The surface this nanobody covers on bacterial ferrous iron transport protein A runs from an acidic loop across a short helix, and offers both hydrophobic and charged side chains.

Target sequence: MRKRHRQRGHPEESAEDTLPLTALRVGEAGTVRELRLHDHTIAQKLLALGVVPGVRVKVVQRFPVYVLQIGFTQIAIDHHLAKAVRVEPDTET

Starting nanobody, numbered sequentially along the chain: QVQLQESGGGLVQAGGSLRLSCAASGSVVSSARVTWYRQAPGKQREWVATMLPDGDLNYASSVEGRFTLSRDNAKNTVYLQMNSLKPEDTAVYYCNLAYRGRSYWGQGTQVTVSS

Here is the predicted structure of the unmutated complex.
Amino acid sequence: MRKRHRQRGHPEESAEDTLPLTALRVGEAGTVRELRLHDHTIAQKLLALGVVPGVRVKVVQRFPVYVLQIGFTQIAIDHHLAKAVRVEPDTET
Amino acid sequence: QVQLQESGGGLVQAGGSLRLSCAASGSVVSSARVTWYRQAPGKQREWVATMLPDGDLNYASSVEGRFTLSRDNAKNTVYLQMNSLKPEDTAVYYCNLAYRGRSYWGQGTQVTVSS
């Protein structure tokens, strides 16, 4: 039985079943867990858009760009940025 | 309820190949997000690859170009073809199926790559 707070019940940095935003279909949501970026400029863009660990995002559109719902705000990011965002998908929404 | 059964794991030398299968009960694979994860001893479970219902494929950078997803909808099975295997690929591989808001896991299949 899994006893996770949206992740496996590991002792510390808990292993989370995360995947990139590009692996979610339209209408799916998840909680941001990690930004896998080498480029500091790209990280600043995501931070400025509110895409940070702990934030819940919903995929509204996948083409031609990703449109994400965060609270009452929608933002657009390209595929490259979306792939860098790792989320723990919701299983109950 | 959907049940998943992974198979195809084993012991292989570096540079070798294995084909993993994830078989689902019922006709759900064509409508599901199917994801492979792997977990090496003492490490966090990591995302490997995902197939969406529309056929869109996503791979982790560590496996891209070496691993290939495919599916056979008539058999309700997703395959992970693993080529050019490295000792770093040694792990238990888990199949996850997300269907209609629910998530289902198999019990895993061991892959061991010897140098």

All structures and binding outcomes here are computed estimates, and none has been measured. Each trial makes replacements in the template, the best design so far.

Does p.Thr35Ile/p.Asp56Ala make this binder stickier to the target? Prediction: no, far less sticky. In CDR1, Thr35 only grazes target Leu19, while Asp56 in CDR2 forms a salt bridge with target Arg62. The variant has no reliable pose. Losing the acid is a plausible cause, though the bulkier isoleucine may contribute.

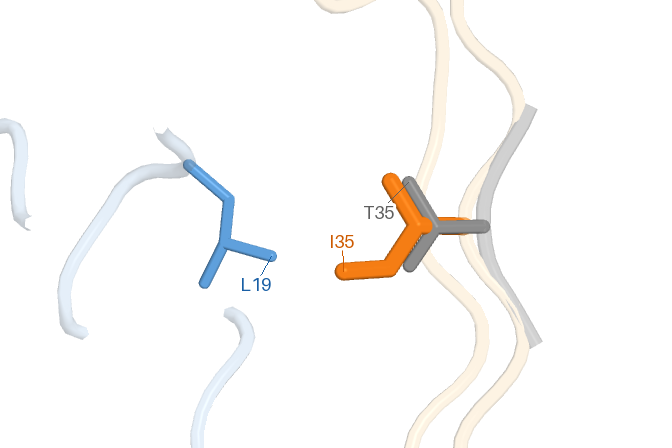
Replacement p.Thr35Ile near target Leu19, overlaid on the template's pose, with the old side chain gray, the new one orange and target residues blue. These views use one predicted model apiece and draw its polar contacts as dashes; only those that persist from model to model count as bonds in the text.

Would you say p.Arg33Ala/p.Ala98Phe/p.Arg102Tyr binds more tightly or more loosely than the template? Prediction: much more loosely. Alanine cannot keep the salt bridge from CDR1's Arg33 to target Glu28. In CDR3, Ala98 brushes target Arg25 and Arg102 has no steady partner. No trustworthy pose emerges to apportion the blame.

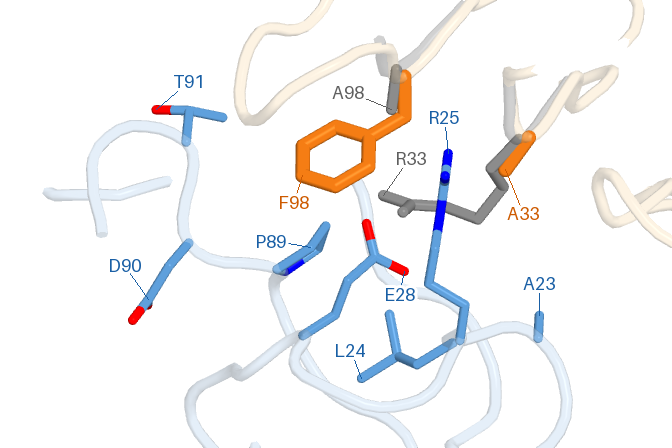
Replacements p.Arg33Ala/p.Ala98Phe on the template's pose, near target Arg25, Glu28 and Pro89.

If we swap in p.Ala32Gly/p.Arg33Asn/p.Asn58Gln, does the binder hold on any differently? Prediction: yes, its hold is far weaker. In the template, CDR1's Ala32 skims target Arg25 and CDR2's Asn58 hydrogen-bonds to target Thr22. The variant cannot be placed confidently, perhaps because short, neutral Asn33 cannot reproduce the bridge to target Glu28.

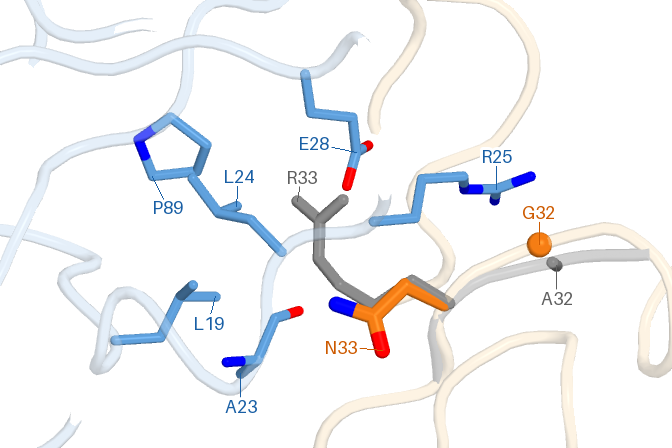
Replacements p.Ala32Gly/p.Arg33Asn on the template's pose, near target Leu19, Arg25 and Glu28.

Does p.Ala32Asp/p.Tyr59Gln make the binder stickier? Prediction: yes, stickier. Asp32 turns a glancing contact with target Arg25 into a salt bridge, although binder Ser31 loses its backbone hydrogen bond to that arginine. In CDR2, Gln59 keeps tyrosine's backbone bond to target Lys83, and neighbouring Asn58 now touches target Ala23. The charge pair may help, but is not tested alone. This variant becomes the template.

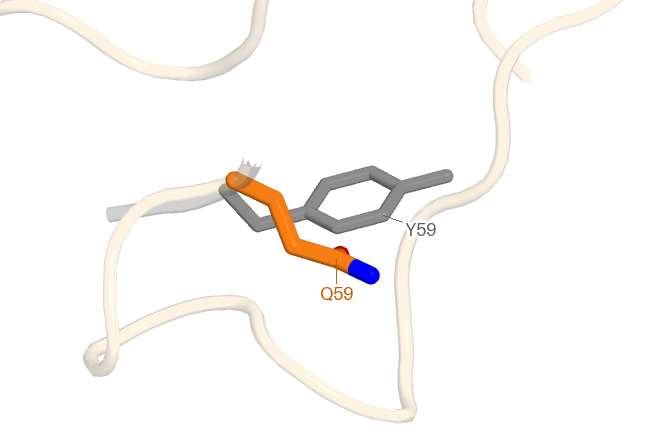
Replacement p.Tyr59Gln, with no target residue near enough to draw.

Could you tell me whether p.Arg33Lys/p.Asn58Tyr binds more tightly or more loosely? Prediction: far more loosely. The binder adopts a different pose. Lys33 still pairs with target Glu28, but trades arginine's contacts with target Leu19 and Pro89 for Ala23 and Arg25. Tyr58 gives up the hydrogen bonds to target Thr22 and lies against Leu19 and Pro20. Keeping the charge is apparently not enough in this combination.

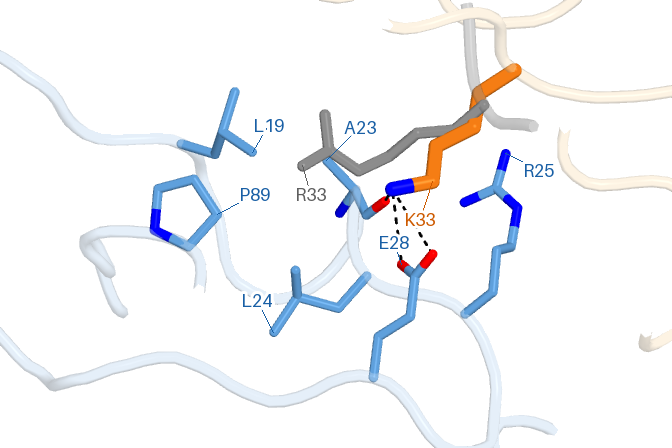
Replacement p.Arg33Lys among target Leu19, Ala23, Arg25, Glu28 and Pro89.

With p.Leu52Arg/p.Ser103Gly in place, does the hold change? Prediction: yes, it weakens greatly. Leu52 in CDR2 rests on target Ala23 and Leu24, while Ser103 in CDR3 has no steady contact. No dependable pose is found. Arginine may suit this hydrophobic spot poorly, especially with target Arg25 and Arg62 nearby.

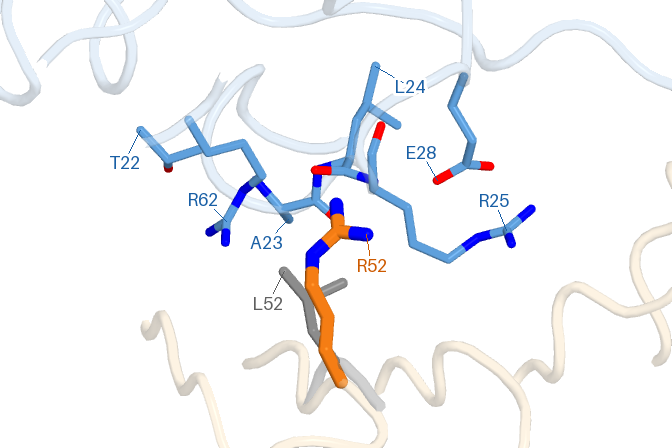
Replacement p.Leu52Arg on the template's pose, near target Ala23, Leu24, Arg25 and Arg62.

Is the binder stickier with p.Asn58Gln/p.Gly101Ile? Prediction: yes, it is stickier. Gln58 still hydrogen-bonds to target Thr22 and touches Ala23, though the bond to the threonine's backbone goes. In CDR3, Ile101 keeps glycine's main-chain bond with target Glu92 and adds side-chain packing there. Binder Arg33 and Leu52 now meet target Arg25, while Gln59 releases target Lys83. Closer packing may explain the gain, and both replacements enter the template.

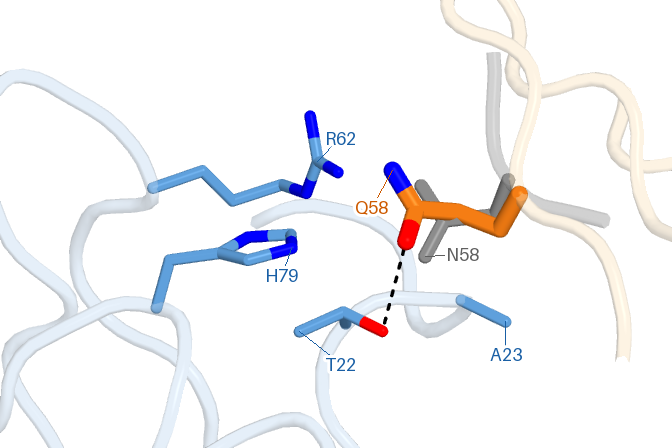
Replacement p.Asn58Gln beside target Thr22, Ala23, Arg62 and His79.

Would p.Arg100Lys/p.Arg102His bind more tightly or more loosely than this template? Prediction: much more loosely, unfortunately. In CDR3, Lys100 preserves the backbone bond to target Arg25, but His102 loses the salt bridge that Arg102 makes with target Glu92 in this template. Histidine is shorter and mostly uncharged, making it the likelier culprit. Binder Leu52 also slips off target Leu24 and Arg25.

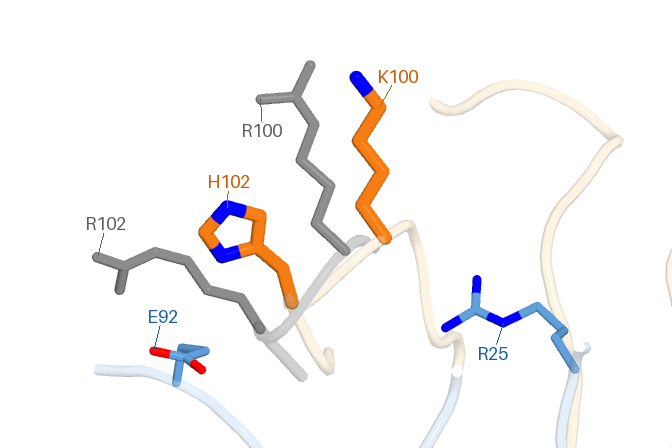
Replacements p.Arg100Lys/p.Arg102His with target Arg25 and Glu92.

If we swap in p.Asp32Ser/p.Leu57Lys/p.Arg100Lys, does the binder hold on differently? Prediction: yes, it holds on better. Ser32 gives up the salt bridge to target Arg25, so that pair is evidently dispensable. Position 57 in CDR2 has no steady contact before or after, and Lys100 keeps its backbone bond to target Arg25. Binder Gln58 gains a bond to the backbone of target Thr22 and Arg33 regains target Pro89, but some packing is lost elsewhere, and the contacts do not clearly explain the gain. All three replacements join the template.

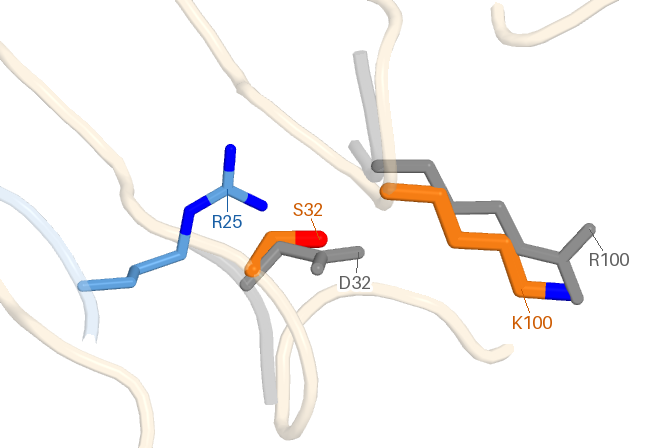
Replacements p.Asp32Ser/p.Arg100Lys with target Arg25.

Does p.Arg33Leu/p.Ser103Asp make the binder stickier? Prediction: no, much less sticky. In the template, Arg33 lies against target Leu19, Arg25 and Pro89 while pairing with Glu28, and Ser103 shares a main-chain bond with target Glu92. The variant docks differently, with Leu33 on target Tyr66 and Asp103 bridging to target Arg62. A new salt bridge need not make up for a lost arrangement.

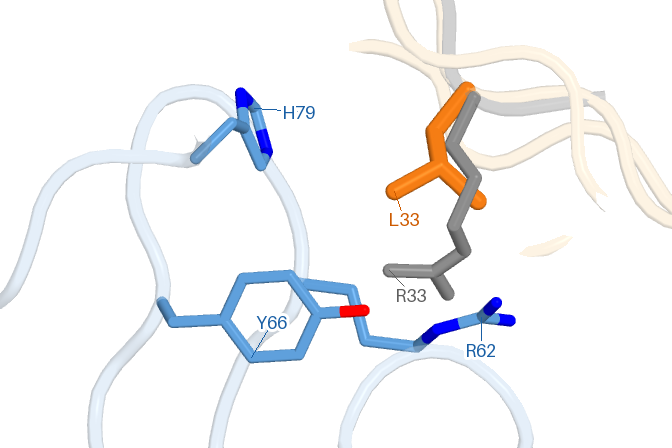
Replacement p.Arg33Leu near target Arg62, Tyr66 and His79, with the old binder overlaid on the new pose.

Would you expect p.Asp54Gly/p.Asp56Gly to bind more tightly or more loosely? Prediction: far more loosely. Both CDR2 aspartates form salt bridges with target Arg62. Glycines remove those charges and may loosen the loop, either of which could explain why no convincing pose remains.

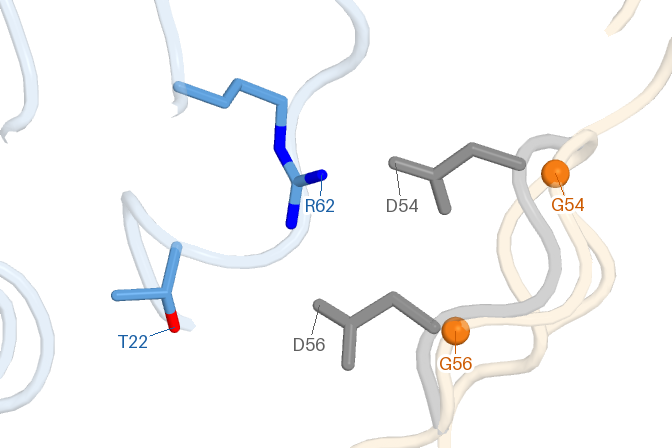
Replacements p.Asp54Gly/p.Asp56Gly on the template's pose, near target Thr22 and Arg62.

Does swapping in p.Arg33Ser/p.Ala98Ser alter the hold? Prediction: yes, it loses much of its hold. The variant's placement is uncertain. Ala98 bonds to target Arg25 through its backbone, which serine could also do, so suspicion falls on Ser33, too small and neutral to replace arginine's packing and its bridge to target Glu28.

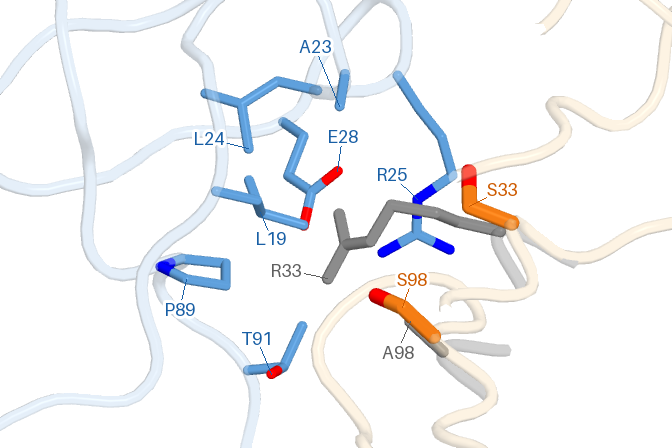
Replacements p.Arg33Ser/p.Ala98Ser on the template's pose, near target Leu19, Arg25, Glu28 and Pro89.

Does p.Tyr99Arg/p.Ile101His add stickiness? Prediction: no, the binder is less sticky. In CDR3, Arg99 makes a backbone bond to target Arg25, which tyrosine only grazes, but Lys100 loses its own. His101 has just a faint contact with target Glu92 in place of isoleucine's main-chain bond. The loop seems to give up more than it gains.

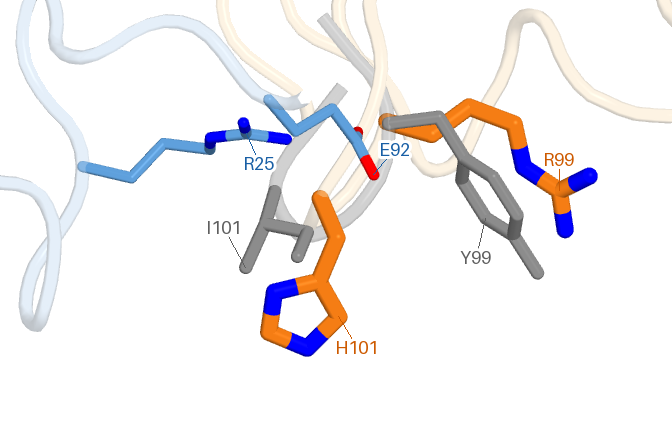
Replacements p.Tyr99Arg/p.Ile101His with target Arg25 and Glu92.

Can you tell whether p.Leu52Ile/p.Ser103Thr binds more tightly or more loosely? Prediction: much more loosely. Ile52 keeps leucine's contact with target Arg25 but loses Ala23. Thr103 drops the main-chain bond to target Glu92 and merely brushes Thr91. Both new side chains branch close to the backbone, which may disturb the fit despite their familiar chemistry.

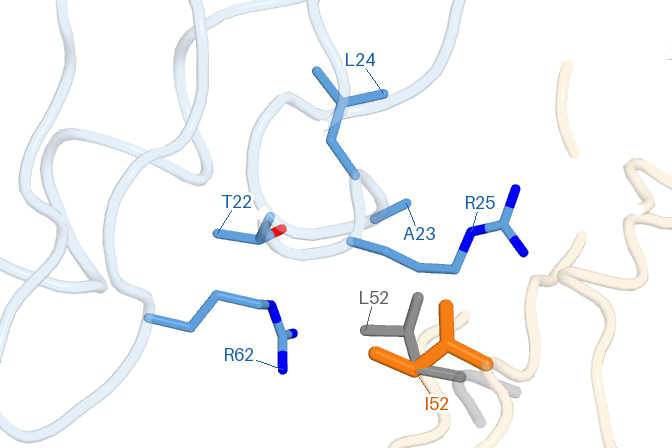
Replacement p.Leu52Ile near target Ala23, Leu24 and Arg25.

If we introduce p.Gln58Ala/p.Lys100Glu, does the binder hold on any differently? Prediction: yes, far more weakly. The pose changes, and Ala58, unable to replace glutamine's hydrogen bonds to target Thr22, ends up against target Glu16, Thr18 and Leu19. Glu100 retains the backbone bond to target Arg25. The lost amide may matter, though the charge reversal could too.

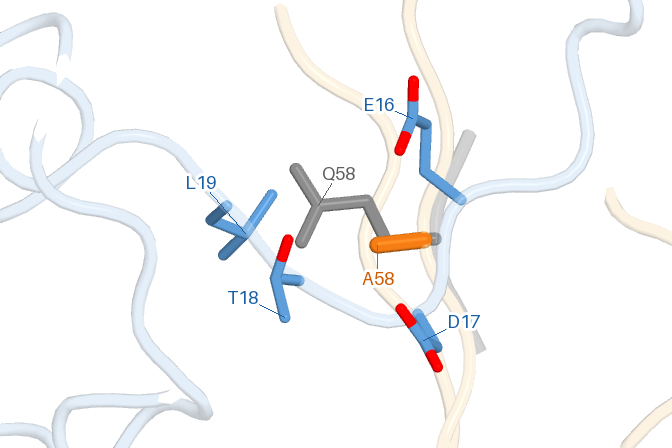
Replacement p.Gln58Ala near target Glu16, Asp17, Thr18 and Leu19, with the old binder overlaid on the new pose.

Is the binder stickier with p.Thr50Phe/p.Gln59Asp/p.Tyr99Asn? Prediction: no, far less sticky. In CDR2, Phe50 extends threonine's contact with target Ala23 to Pro20 and Thr22. Position 59 still lacks a steady partner, and position 99 still only skims target Arg25. The pose shifts, perhaps to accommodate the ring, and binder Asp54 loses target Arg62 while Tyr37 loses its bond to the backbone of target Thr18.

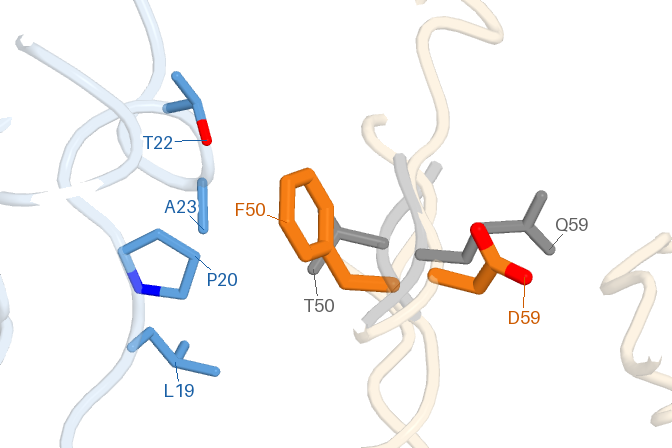
Replacements p.Thr50Phe/p.Gln59Asp with target Leu19, Pro20, Thr22 and Ala23.

Would p.Thr35Val/p.Leu52Asp bind more tightly or more loosely? Prediction: far more loosely. Thr35 hardly meets target Leu19, and valine is similar in size. Asp52 puts a charge where leucine lies against target Ala23 and Arg25, the likelier reason that no reliable pose appears.

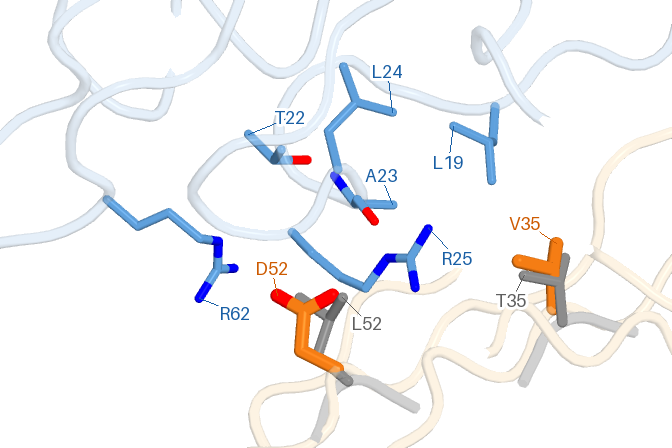
Replacements p.Thr35Val/p.Leu52Asp on the template's pose, near target Leu19, Ala23 and Arg25.

The best design overall is the template carrying p.Ala32Ser/p.Leu57Lys/p.Asn58Gln/p.Tyr59Gln/p.Arg100Lys/p.Gly101Ile. It is predicted to bind far better than the starting nanobody, with a confidently modelled interface.

Final sequence: QVQLQESGGGLVQAGGSLRLSCAASGSVVSSSRVTWYRQAPGKQREWVATMLPDGDKQQASSVEGRFTLSRDNAKNTVYLQMNSLKPEDTAVYYCNLAYKIRSYWGQGTQVTVSS

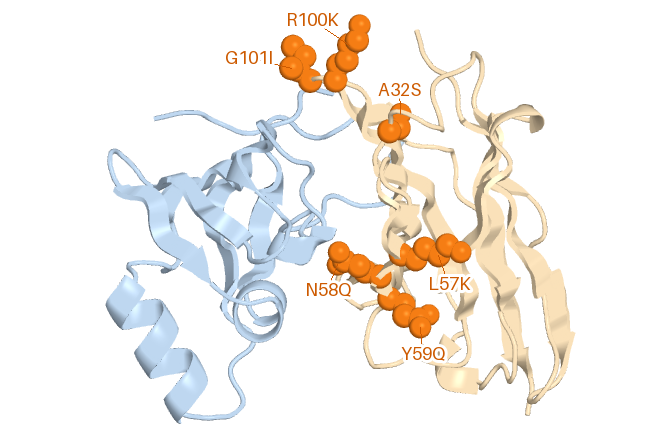
The final complex, with the target pale blue, the binder pale orange and side chains that differ from the start as orange spheres.

What, then, does this target want? The predictions favor arginine at binder position 33, long enough to pack across target Leu19 and Pro89 while pairing with Glu28. In CDR2 they favor aspartates at 54 and 56 facing target Arg62, leucine at 52 and a small residue at 50 over target Ala23, and an amide at 58 for target Thr22. In CDR3 they favor backbone bonds from positions 98 and 100 to target Arg25 and from Ile101 and Ser103 to target Glu92, with arginine retained at 102. Framework Tyr37, Arg45, Trp47 and Trp105, never varied, cover the target loop from Asp17 to Pro20.

Because replacements always come in groups, these preferences are inferences. The predictions argue against replacing Arg33, even with lysine, stripping the CDR2 acids, putting charge or early branching at 52, or adding bulk at 50. They favor preserving the pose over gaining any single new contact.